The target was a DUF1636 domain-containing protein from Alphaproteobacteria.

Target sequence: MSLYLQICQSCLPVEDKTLPDDAAFMNLQAALQTAGFEARIVSAPCLGVCSAPTSLTLQSEKRASYIFKDIDLKRDQADIIATCRLYLDSDNGWIEDARECGRLRHLLHAKIPAI

Starting nanobody, numbered sequentially rather than by an antibody scheme: DVQLVESGGGLVQAGGSLRVSCAASGRTFDDYDYGWFRQAPGKEREFVAAIVHDYDDTYYADSVKGRFTISRDSAKNTVYLQMNSLKPEDTAVYYCAAMPLNQLIRPDYESGYAYWGQGTQVTVSS

Backbone model:
């Protein structure tokens, strides 16, 4: 089962963008591997959330989809991991108790039910 | 259920300051995000400020940024709103509200707040 984290930085100034080999990206990837997730971090095209970059999706087959905004890849790493765990532990990806999501509790842009 | 009681409202001249307080009881104080909303006569209730459990982050409506400060004191089970540089447009009933931590929603969205106080009147004279 593959978890996809799509990250969009296209609306940030170039100097503010986190590069793929930046420690923030490498630390997030390593933390996902250490947590045992089969997860893919994918650079996404513009998701239309330009007033609140960075945006991050959580997506998996047969699960709900989430779009978060105002993500800080350096600050939010632990909360992203906790949110991924809740997402994967649910039957259909629908997070009913967000207490463990930390700051992401307040960064939701949209959620789309599973089909 | 948490119960919320506002106090500290009153009459103040434009340019003045006032602090309103929200005493929480009935449940563990630290198990909630807290927000202040206000409603002027004939207008819809609007977001003013929030202090959230997660890292004690604070959020402000644009109309009050730089003038209002939200804070909390867990030892006293109390949330505060310090209002400086008050304007006649700040005249409203101010409501304290609490959001359960299981909510996945922005702190400025009224629908996330399950518990509400009865409000305290703030009147700013010109």
């Amino acid at each position: 089962m593959s978890l996809y984290l799509q990250i969009c930085q296209s609306c940030l100034p170039v100097e503010d963008k986190t590069l793929p080999d930046d420690a923030a990206f490498m630390n997030l990837q390593a933390a996902l591997q250490t947590a045992g997730f089969e997860a893919r971090i994918v650079s996404a095209p513009c998701l239309g959330v330009c007033s609140a970059p960075t945006s991050l999706t959580l997506q998996s087959e047969k699960r709900a989809s989430y779009i978060f905004k105002d993500i800080d890849l350096k600050r939010d790493q632990a909360d992203i991991i906790a949110t991924c765990r809740l997402y994967l532990d649910s039957d259909n990806g629908w997070i009913e108790d967000a207490r463990e999501c930390g700051r992401l509790r307040h960064l939701l842009h949209a959620k789309i039910p599973a089909i | 259920d948490v119960q919320l009681v506002e106090s500290g409202g009153g009459l103040v001249q434009a340019g003045g300051s006032l602090r309103v307080s929200c005493a929480a009881s009935g449940r563990t104080f630290d198990d909630y995000d807290y927000g202040w909303f206000r409603q002027a006569p004939g207008k819809e209730r609007e977001f003013v400020a929030a202090i959230v459990h997660d890292y004690d982050d604070t959020y402000y409506a644009d109309s009050v940024k730089g003038r209002f400060t939200i804070s909390r004191d867990s030892a006293k089970n109390t949330v505060y709103l310090q209002m400086n540089s008050l304007k006649p447009e700040d005249t409203a009933v101010y409501y304290c509200a609490a959001m359960p931590l299981n909510q996945l929603i922005r702190p400025d969205y009224e629908s996330g707040y399950a518990y509400w106080g009865q409000g305290t009147q703030v009147t700013v004279s010109s």

Every structure and outcome below reflects a computed prediction of the interface, and none was measured in a laboratory.

When Y55N/D57K/I105L/R106G was made in the starting binder, the first baseline, predicted binding fell sharply. The variant could not be placed reliably on the target, so its contacts were unknown. In the baseline's CDR2, Tyr55 had hydrogen-bonded to target Asp79, and Asp57 had formed a salt bridge with target Arg75. Shortening the first side chain and reversing the charge of the second were plausible causes, although their effects could not be separated from those of the CDR3 substitutions.

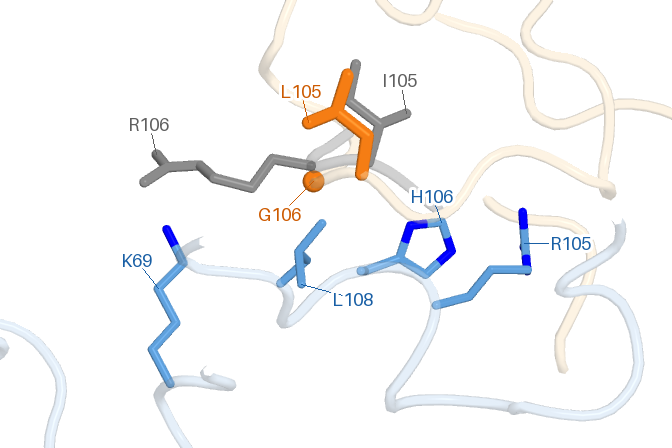
Close-up of I105L/R106G, with old side chains in gray, new ones in orange, and target Lys69, Arg105, His106 and Leu108 in blue. These views use one predicted model apiece and draw its polar contacts as dashes; only those that persist from model to model count as bonds in the text.

Judged against the baseline, the R106S variant had a firmer predicted hold on the target. Binder Arg106, in CDR3, had lain against target Lys69, bringing positive charges together. Serine instead hydrogen-bonded to that lysine and to the backbone of target His106. Some contacts shifted elsewhere, but replacing repulsion with a small polar partner probably explained the gain. This variant became the baseline.

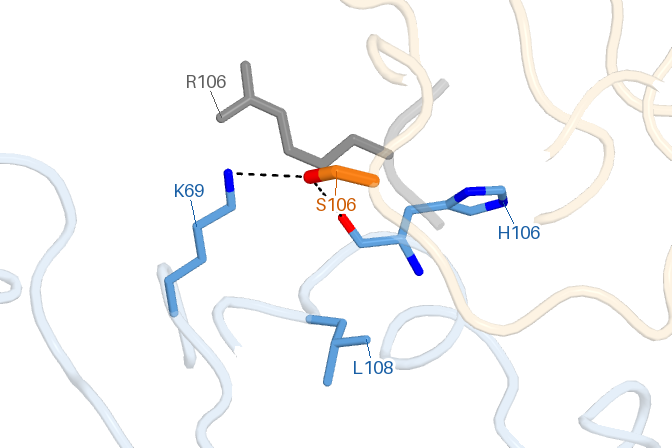
Close-up of R106S with target Lys69, His106 and Leu108.

L104P produced much looser predicted binding than the baseline. Binder Leu104, in CDR3, had nestled among target Tyr66, Ile95, Ala98, Arg105 and Leu108, a largely hydrophobic pocket. With proline, no dependable binding arrangement emerged. Proline reaches less far than leucine and restricts the backbone, so it may have both emptied the pocket and distorted the loop.

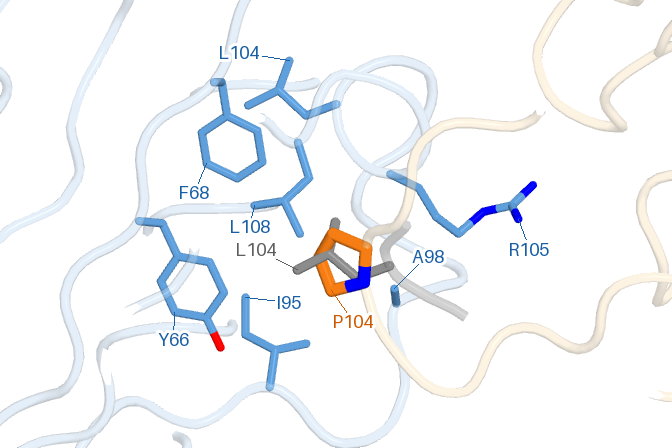
Close-up of L104P with target Tyr66, Phe68, Ile95, Ala98 and Leu108.

With V52T/N102D/L104W/I105E, predicted binding went up, and all four substitutions entered the baseline. Binder Trp104 gave up leucine's contact with target Tyr66 but reached target Phe68, Cys101 and Leu104, and hydrogen-bonded to the backbone of target Ile95. Binder Thr52 still rested against target His106, while Glu105 kept the backbone pairing with target Arg105. Binder Asp102 brought a like charge close to target Asp97. Fuller occupation of the pocket was the likeliest benefit, but the tryptophan was not tested alone.

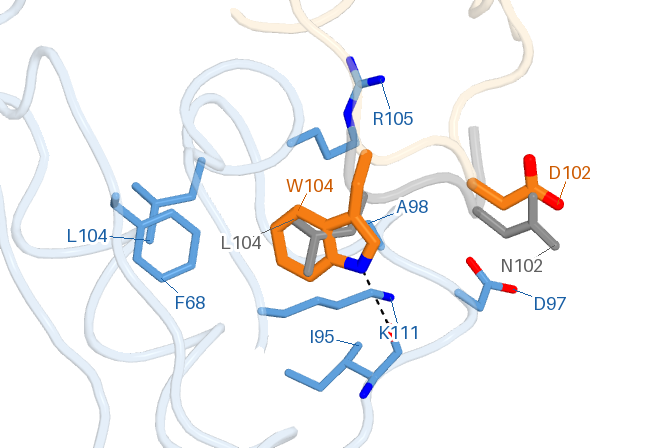
Close-up of N102D/L104W with target Phe68, Ile95, Asp97, Ala98 and Leu104.

Relative to this baseline, the modelled hold of D33S/Y55H/L101Q/W104M was far looser. Binder Ser33, in CDR1, lost aspartate's salt bridge to target Arg105, and binder His55 lost tyrosine's hydrogen bond to target Asp79. Binder Met104 stayed in the pocket but no longer bonded to target Ile95, while binder Gln101 remained beside target Arg99. Any of these losses could have contributed, and contacts gained elsewhere evidently did not compensate.

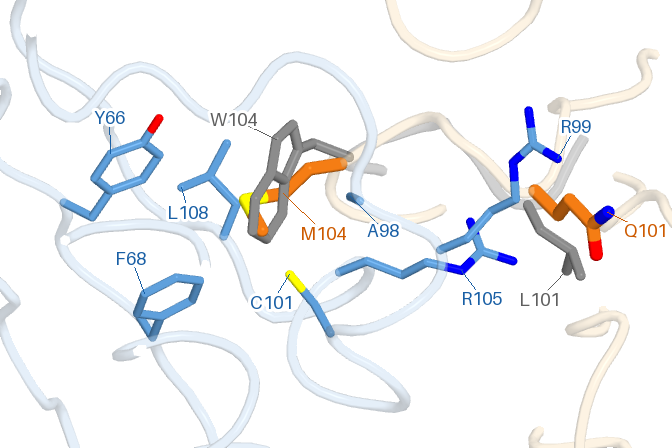
Close-up of L101Q/W104M with target Tyr66, Phe68, Arg99, Arg105 and Leu108.

D54E gave predicted binding about equivalent to that of the baseline. In CDR2, binder Asp54 had touched target Gly102 and formed a salt bridge with target Arg105. The longer glutamate preserved both, lay against the arginine and added a hydrogen bond to target His106. The charge therefore seemed to matter more than the added contacts, and the baseline kept aspartate.

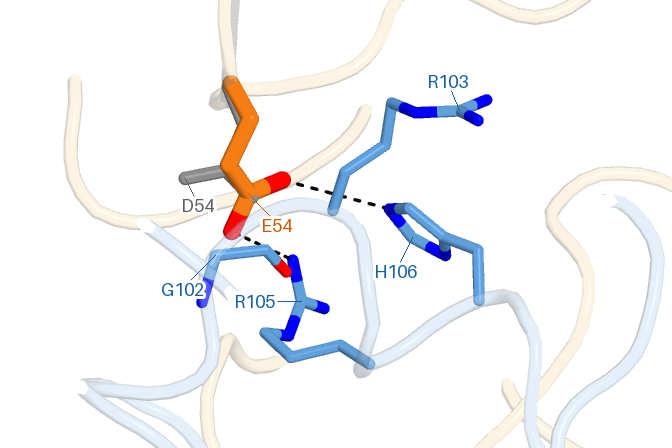
Close-up of D54E with target Gly102, Arg103, Arg105 and His106.

When D54E/L101K/D102Y/Q103K was introduced, predicted binding rose, and the variant became the baseline. Binder Tyr102 removed the negative charge beside target Asp97 while preserving the backbone pairing with target Ala98. Binder Lys103 made a backbone hydrogen bond to target Arg105, which glutamine had only grazed, whereas binder Lys101 placed a positive charge near target Arg99. Since D54E alone had been neutral, the gain probably required the CDR3 changes, perhaps through relief of the repulsion at position 102.

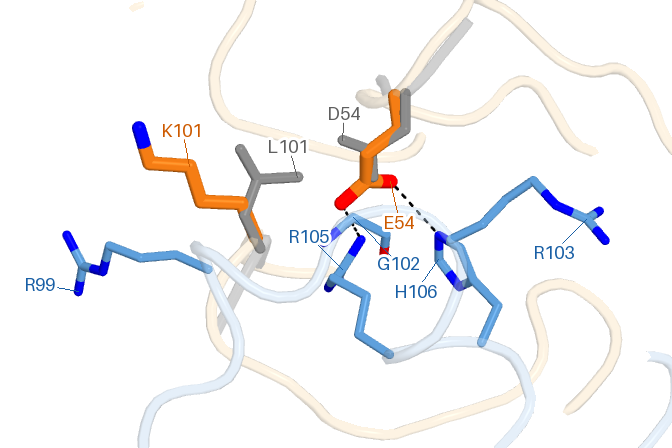
Close-up of D54E/L101K with target Arg99, Gly102, Arg103, Arg105 and His106.

Against the new baseline, the predicted hold of the T52S variant was neither firmer nor looser. Binder Thr52, in CDR2, had leaned on target His106, and serine hydrogen-bonded to it instead. Meanwhile, binder Glu54 and Ser106 lost their hydrogen bonds to that residue. These exchanges appeared to cancel, and threonine was retained.

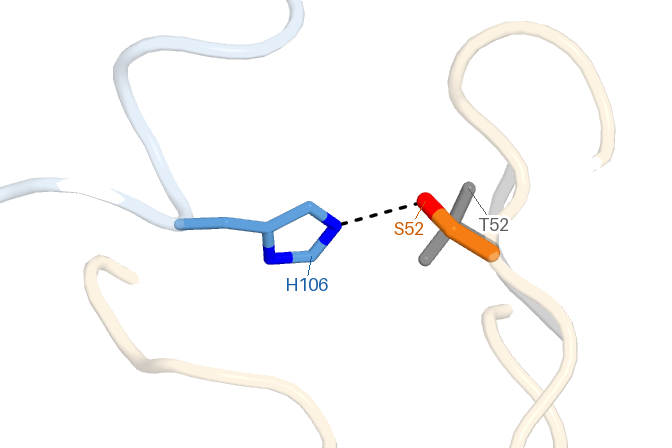
Close-up of T52S with target His106.

K103W led to looser predicted binding than the baseline. Lysine and tryptophan at this CDR3 position made the same backbone hydrogen bond to target Arg105, so the contacts did not explain the decline. A bulky ring might have suited the loop's shape less well, but this remained conjecture.

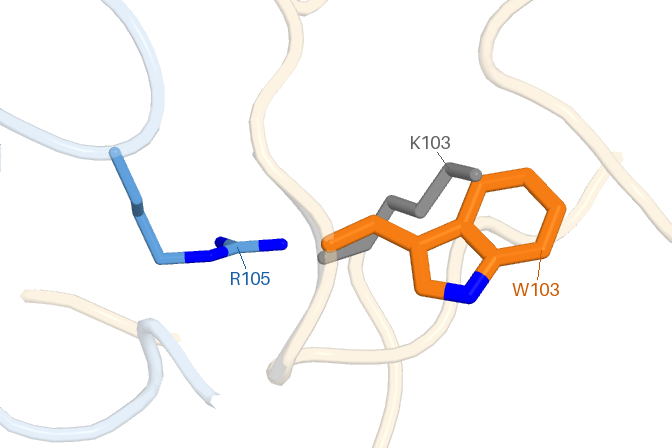
Close-up of K103W with target Arg105.

Making D33S/Y102W/K103Y/E105D sent predicted binding steeply down. The three substituted CDR3 residues kept their backbone hydrogen bonds, and binder Trp102 added contact with target Arg99. The clearest loss was at binder position 33, where the salt bridge to target Arg105 became a hydrogen bond from neutral serine. This again suggested a need for the acid, although an aromatic residue at binder position 103 had already been unfavorable on its own.

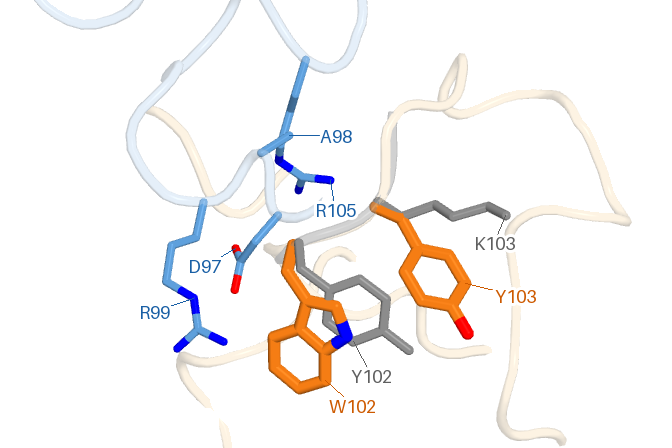
Close-up of Y102W/K103Y with target Asp97, Ala98, Arg99 and Arg105.

Compared with the baseline, the K101L variant was predicted to hold the target about as firmly. Restoring leucine removed the like charge near target Arg99 and added a backbone pairing with that residue, along with packing against target Arg105. The repulsion had apparently cost little, perhaps because long, flexible side chains can keep their charges apart. Binder Lys101 stayed in the baseline, although it now seemed an unlikely source of the earlier gain.

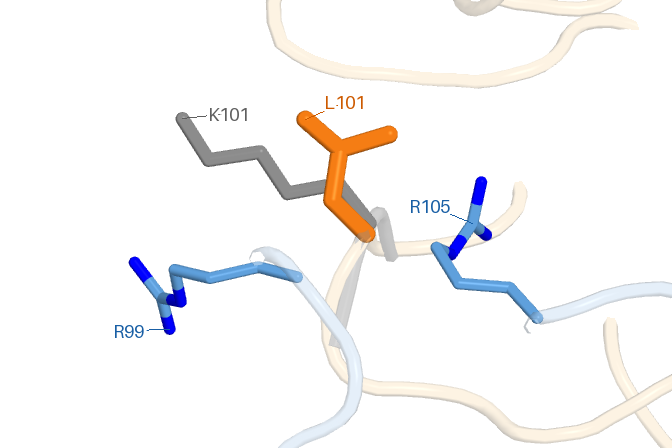
Close-up of K101L with target Arg99 and Arg105.

H53D/K101L/W104L/S106R produced far looser computed binding than the baseline. The binder's Leu104 lacked tryptophan's contacts with target Phe68 and Cys101, among others, and its hydrogen bond to target Ile95. Binder Arg106 again put a positive charge beside target Lys69. Binder position 53 had no persistent target contact with either residue, and K101L alone had been neutral, so the reversions at 104 and 106 were the most probable causes.

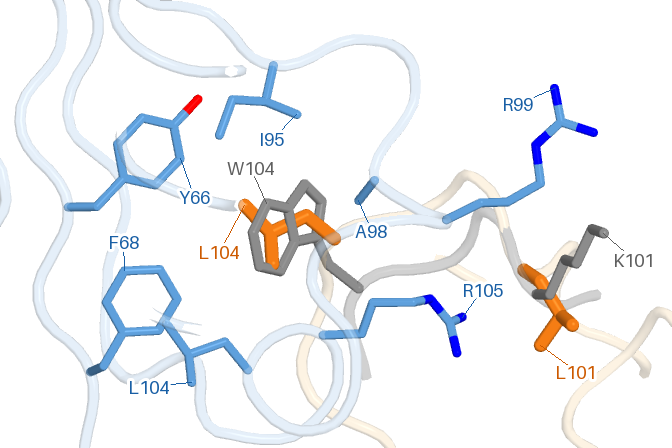
Close-up of K101L/W104L with target Tyr66, Phe68, Ile95, Arg99 and Arg105.

When the binder carried Y59M/Y102K/S106N/P107L, predicted binding dropped greatly. Binder Asn106 only brushed the target, losing serine's hydrogen bond to the backbone of target His106. Binder Lys102 and Leu107 kept their predecessors' contacts, and Met59 lost only a glancing touch on target Arg103. However, the unchanged binder residues Thr52 and Glu54 lost packing against the target, suggesting a wider disturbance of the fit that could not be assigned to one substitution.

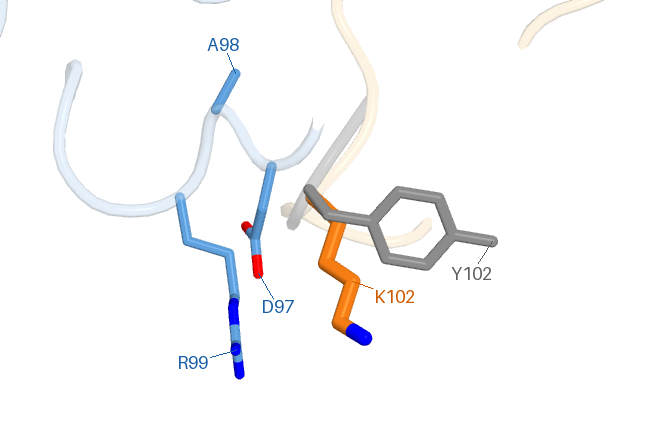
Close-up of Y102K with target Asp97, Ala98 and Arg99.

Set against the baseline, the E54W variant had a much looser predicted hold. Tryptophan lay against target Gly102 and Arg103 but lost glutamate's salt bridge to target Arg105 and hydrogen bond to target His106. Because aspartate and glutamate had been interchangeable here, the missing negative charge was the simplest explanation, though the ring's bulk may also have mattered.

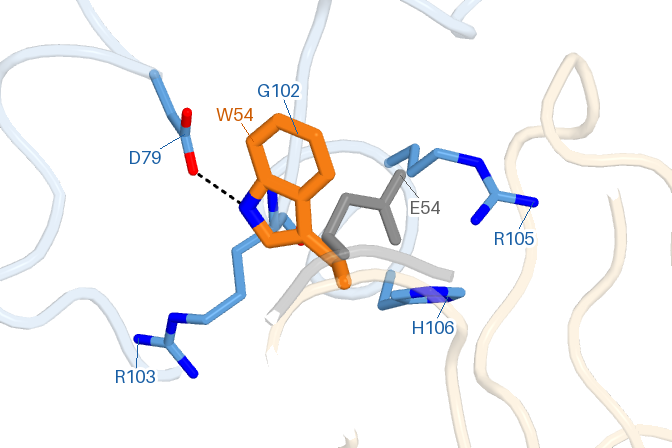
Close-up of E54W with target Asp79, Gly102, Arg103, Arg105 and His106.

D33T/E54D/Y59P/Y102W yielded far weaker predicted binding than the baseline, and the complex could not be modelled with confidence. Threonine at binder position 33 removed a charged partner of target Arg105, while proline at binder position 59 might have disrupted the backbone of CDR2. E54D was a less likely cause, since aspartate had served equally well before. Without new contacts to inspect, these explanations remained tentative.

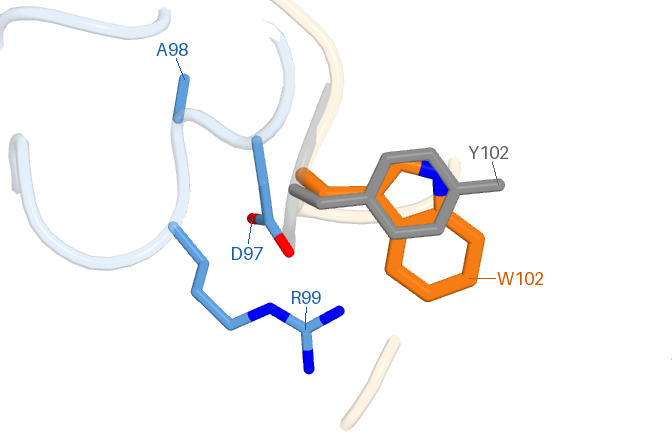
Close-up of Y102W with target Asp97, Ala98 and Arg99.

With Y55N/Y59V/P100V/E105M, predicted binding fell far below the baseline, and the binder's placement was again uncertain. Binder Tyr55 had hydrogen-bonded to target Asp79 and rested against target Arg103, a reach that asparagine probably could not match. Binder Pro100 and Glu105 had engaged target Arg105 through their backbones, so replacing them might have altered how CDR3 presented those groups. The individual effects were unresolved.

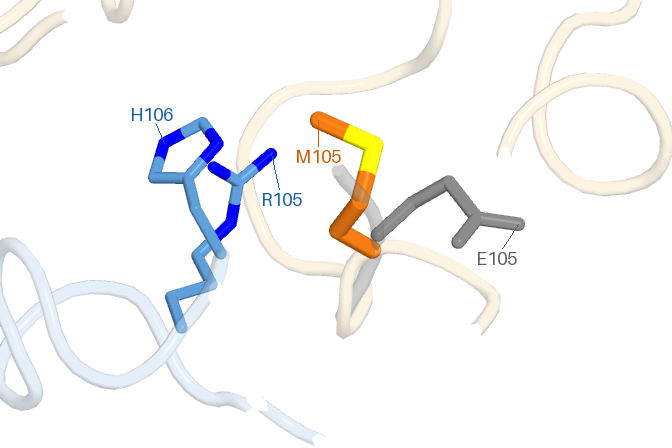
Close-up of E105M with target Arg105 and His106.

The best design overall was the baseline established by D54E/L101K/D102Y/Q103K. It differed from the starting nanobody by V52T/D54E/L101K/N102Y/Q103K/L104W/I105E/R106S and was predicted to bind far better, with a confidently modelled interface.

Final sequence: DVQLVESGGGLVQAGGSLRVSCAASGRTFDDYDYGWFRQAPGKEREFVAAITHEYDDTYYADSVKGRFTISRDSAKNTVYLQMNSLKPEDTAVYYCAAMPKYKWESPDYESGYAYWGQGTQVTVSS

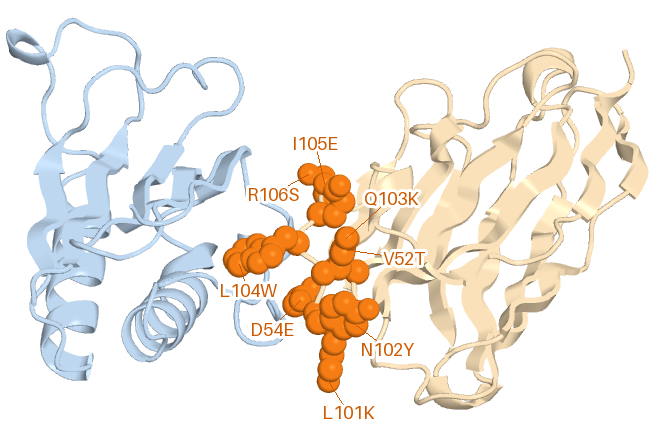
The whole final complex, with the target in pale blue, the binder in pale orange and side chains that differ from the start as orange spheres.

Taken together, the predictions favored a binder that surrounded target Arg105 and His106 and filled the neighboring hydrophobic pocket. Acidic residues at binder positions 33 and 54 paired with the arginine. Either acid served at 54, whereas the case for Asp33 rested on combined substitutions. Such combinations also supported binder Trp104 in the pocket, Tyr55 against target Asp79 and Asp57 opposite target Arg75.

Much of CDR3 bound through its backbone, with binder positions 100, 101, 103 and 105 engaging target Arg105 and position 102 pairing with target Ala98. In this loop the predictions favored small, polar serine at 106 and, less certainly, uncharged tyrosine at 102 and retention of the prolines at 100 and 107. They allowed lysine or leucine at binder position 101, and threonine or serine at 52. The clearest choices to avoid in the binder were proline at 104, arginine at 106, and tryptophan at 54 or 103. Extra contacts alone did not ensure better predicted binding, which appeared to depend on keeping the salt bridges, the filled pocket and the shape of CDR3 together.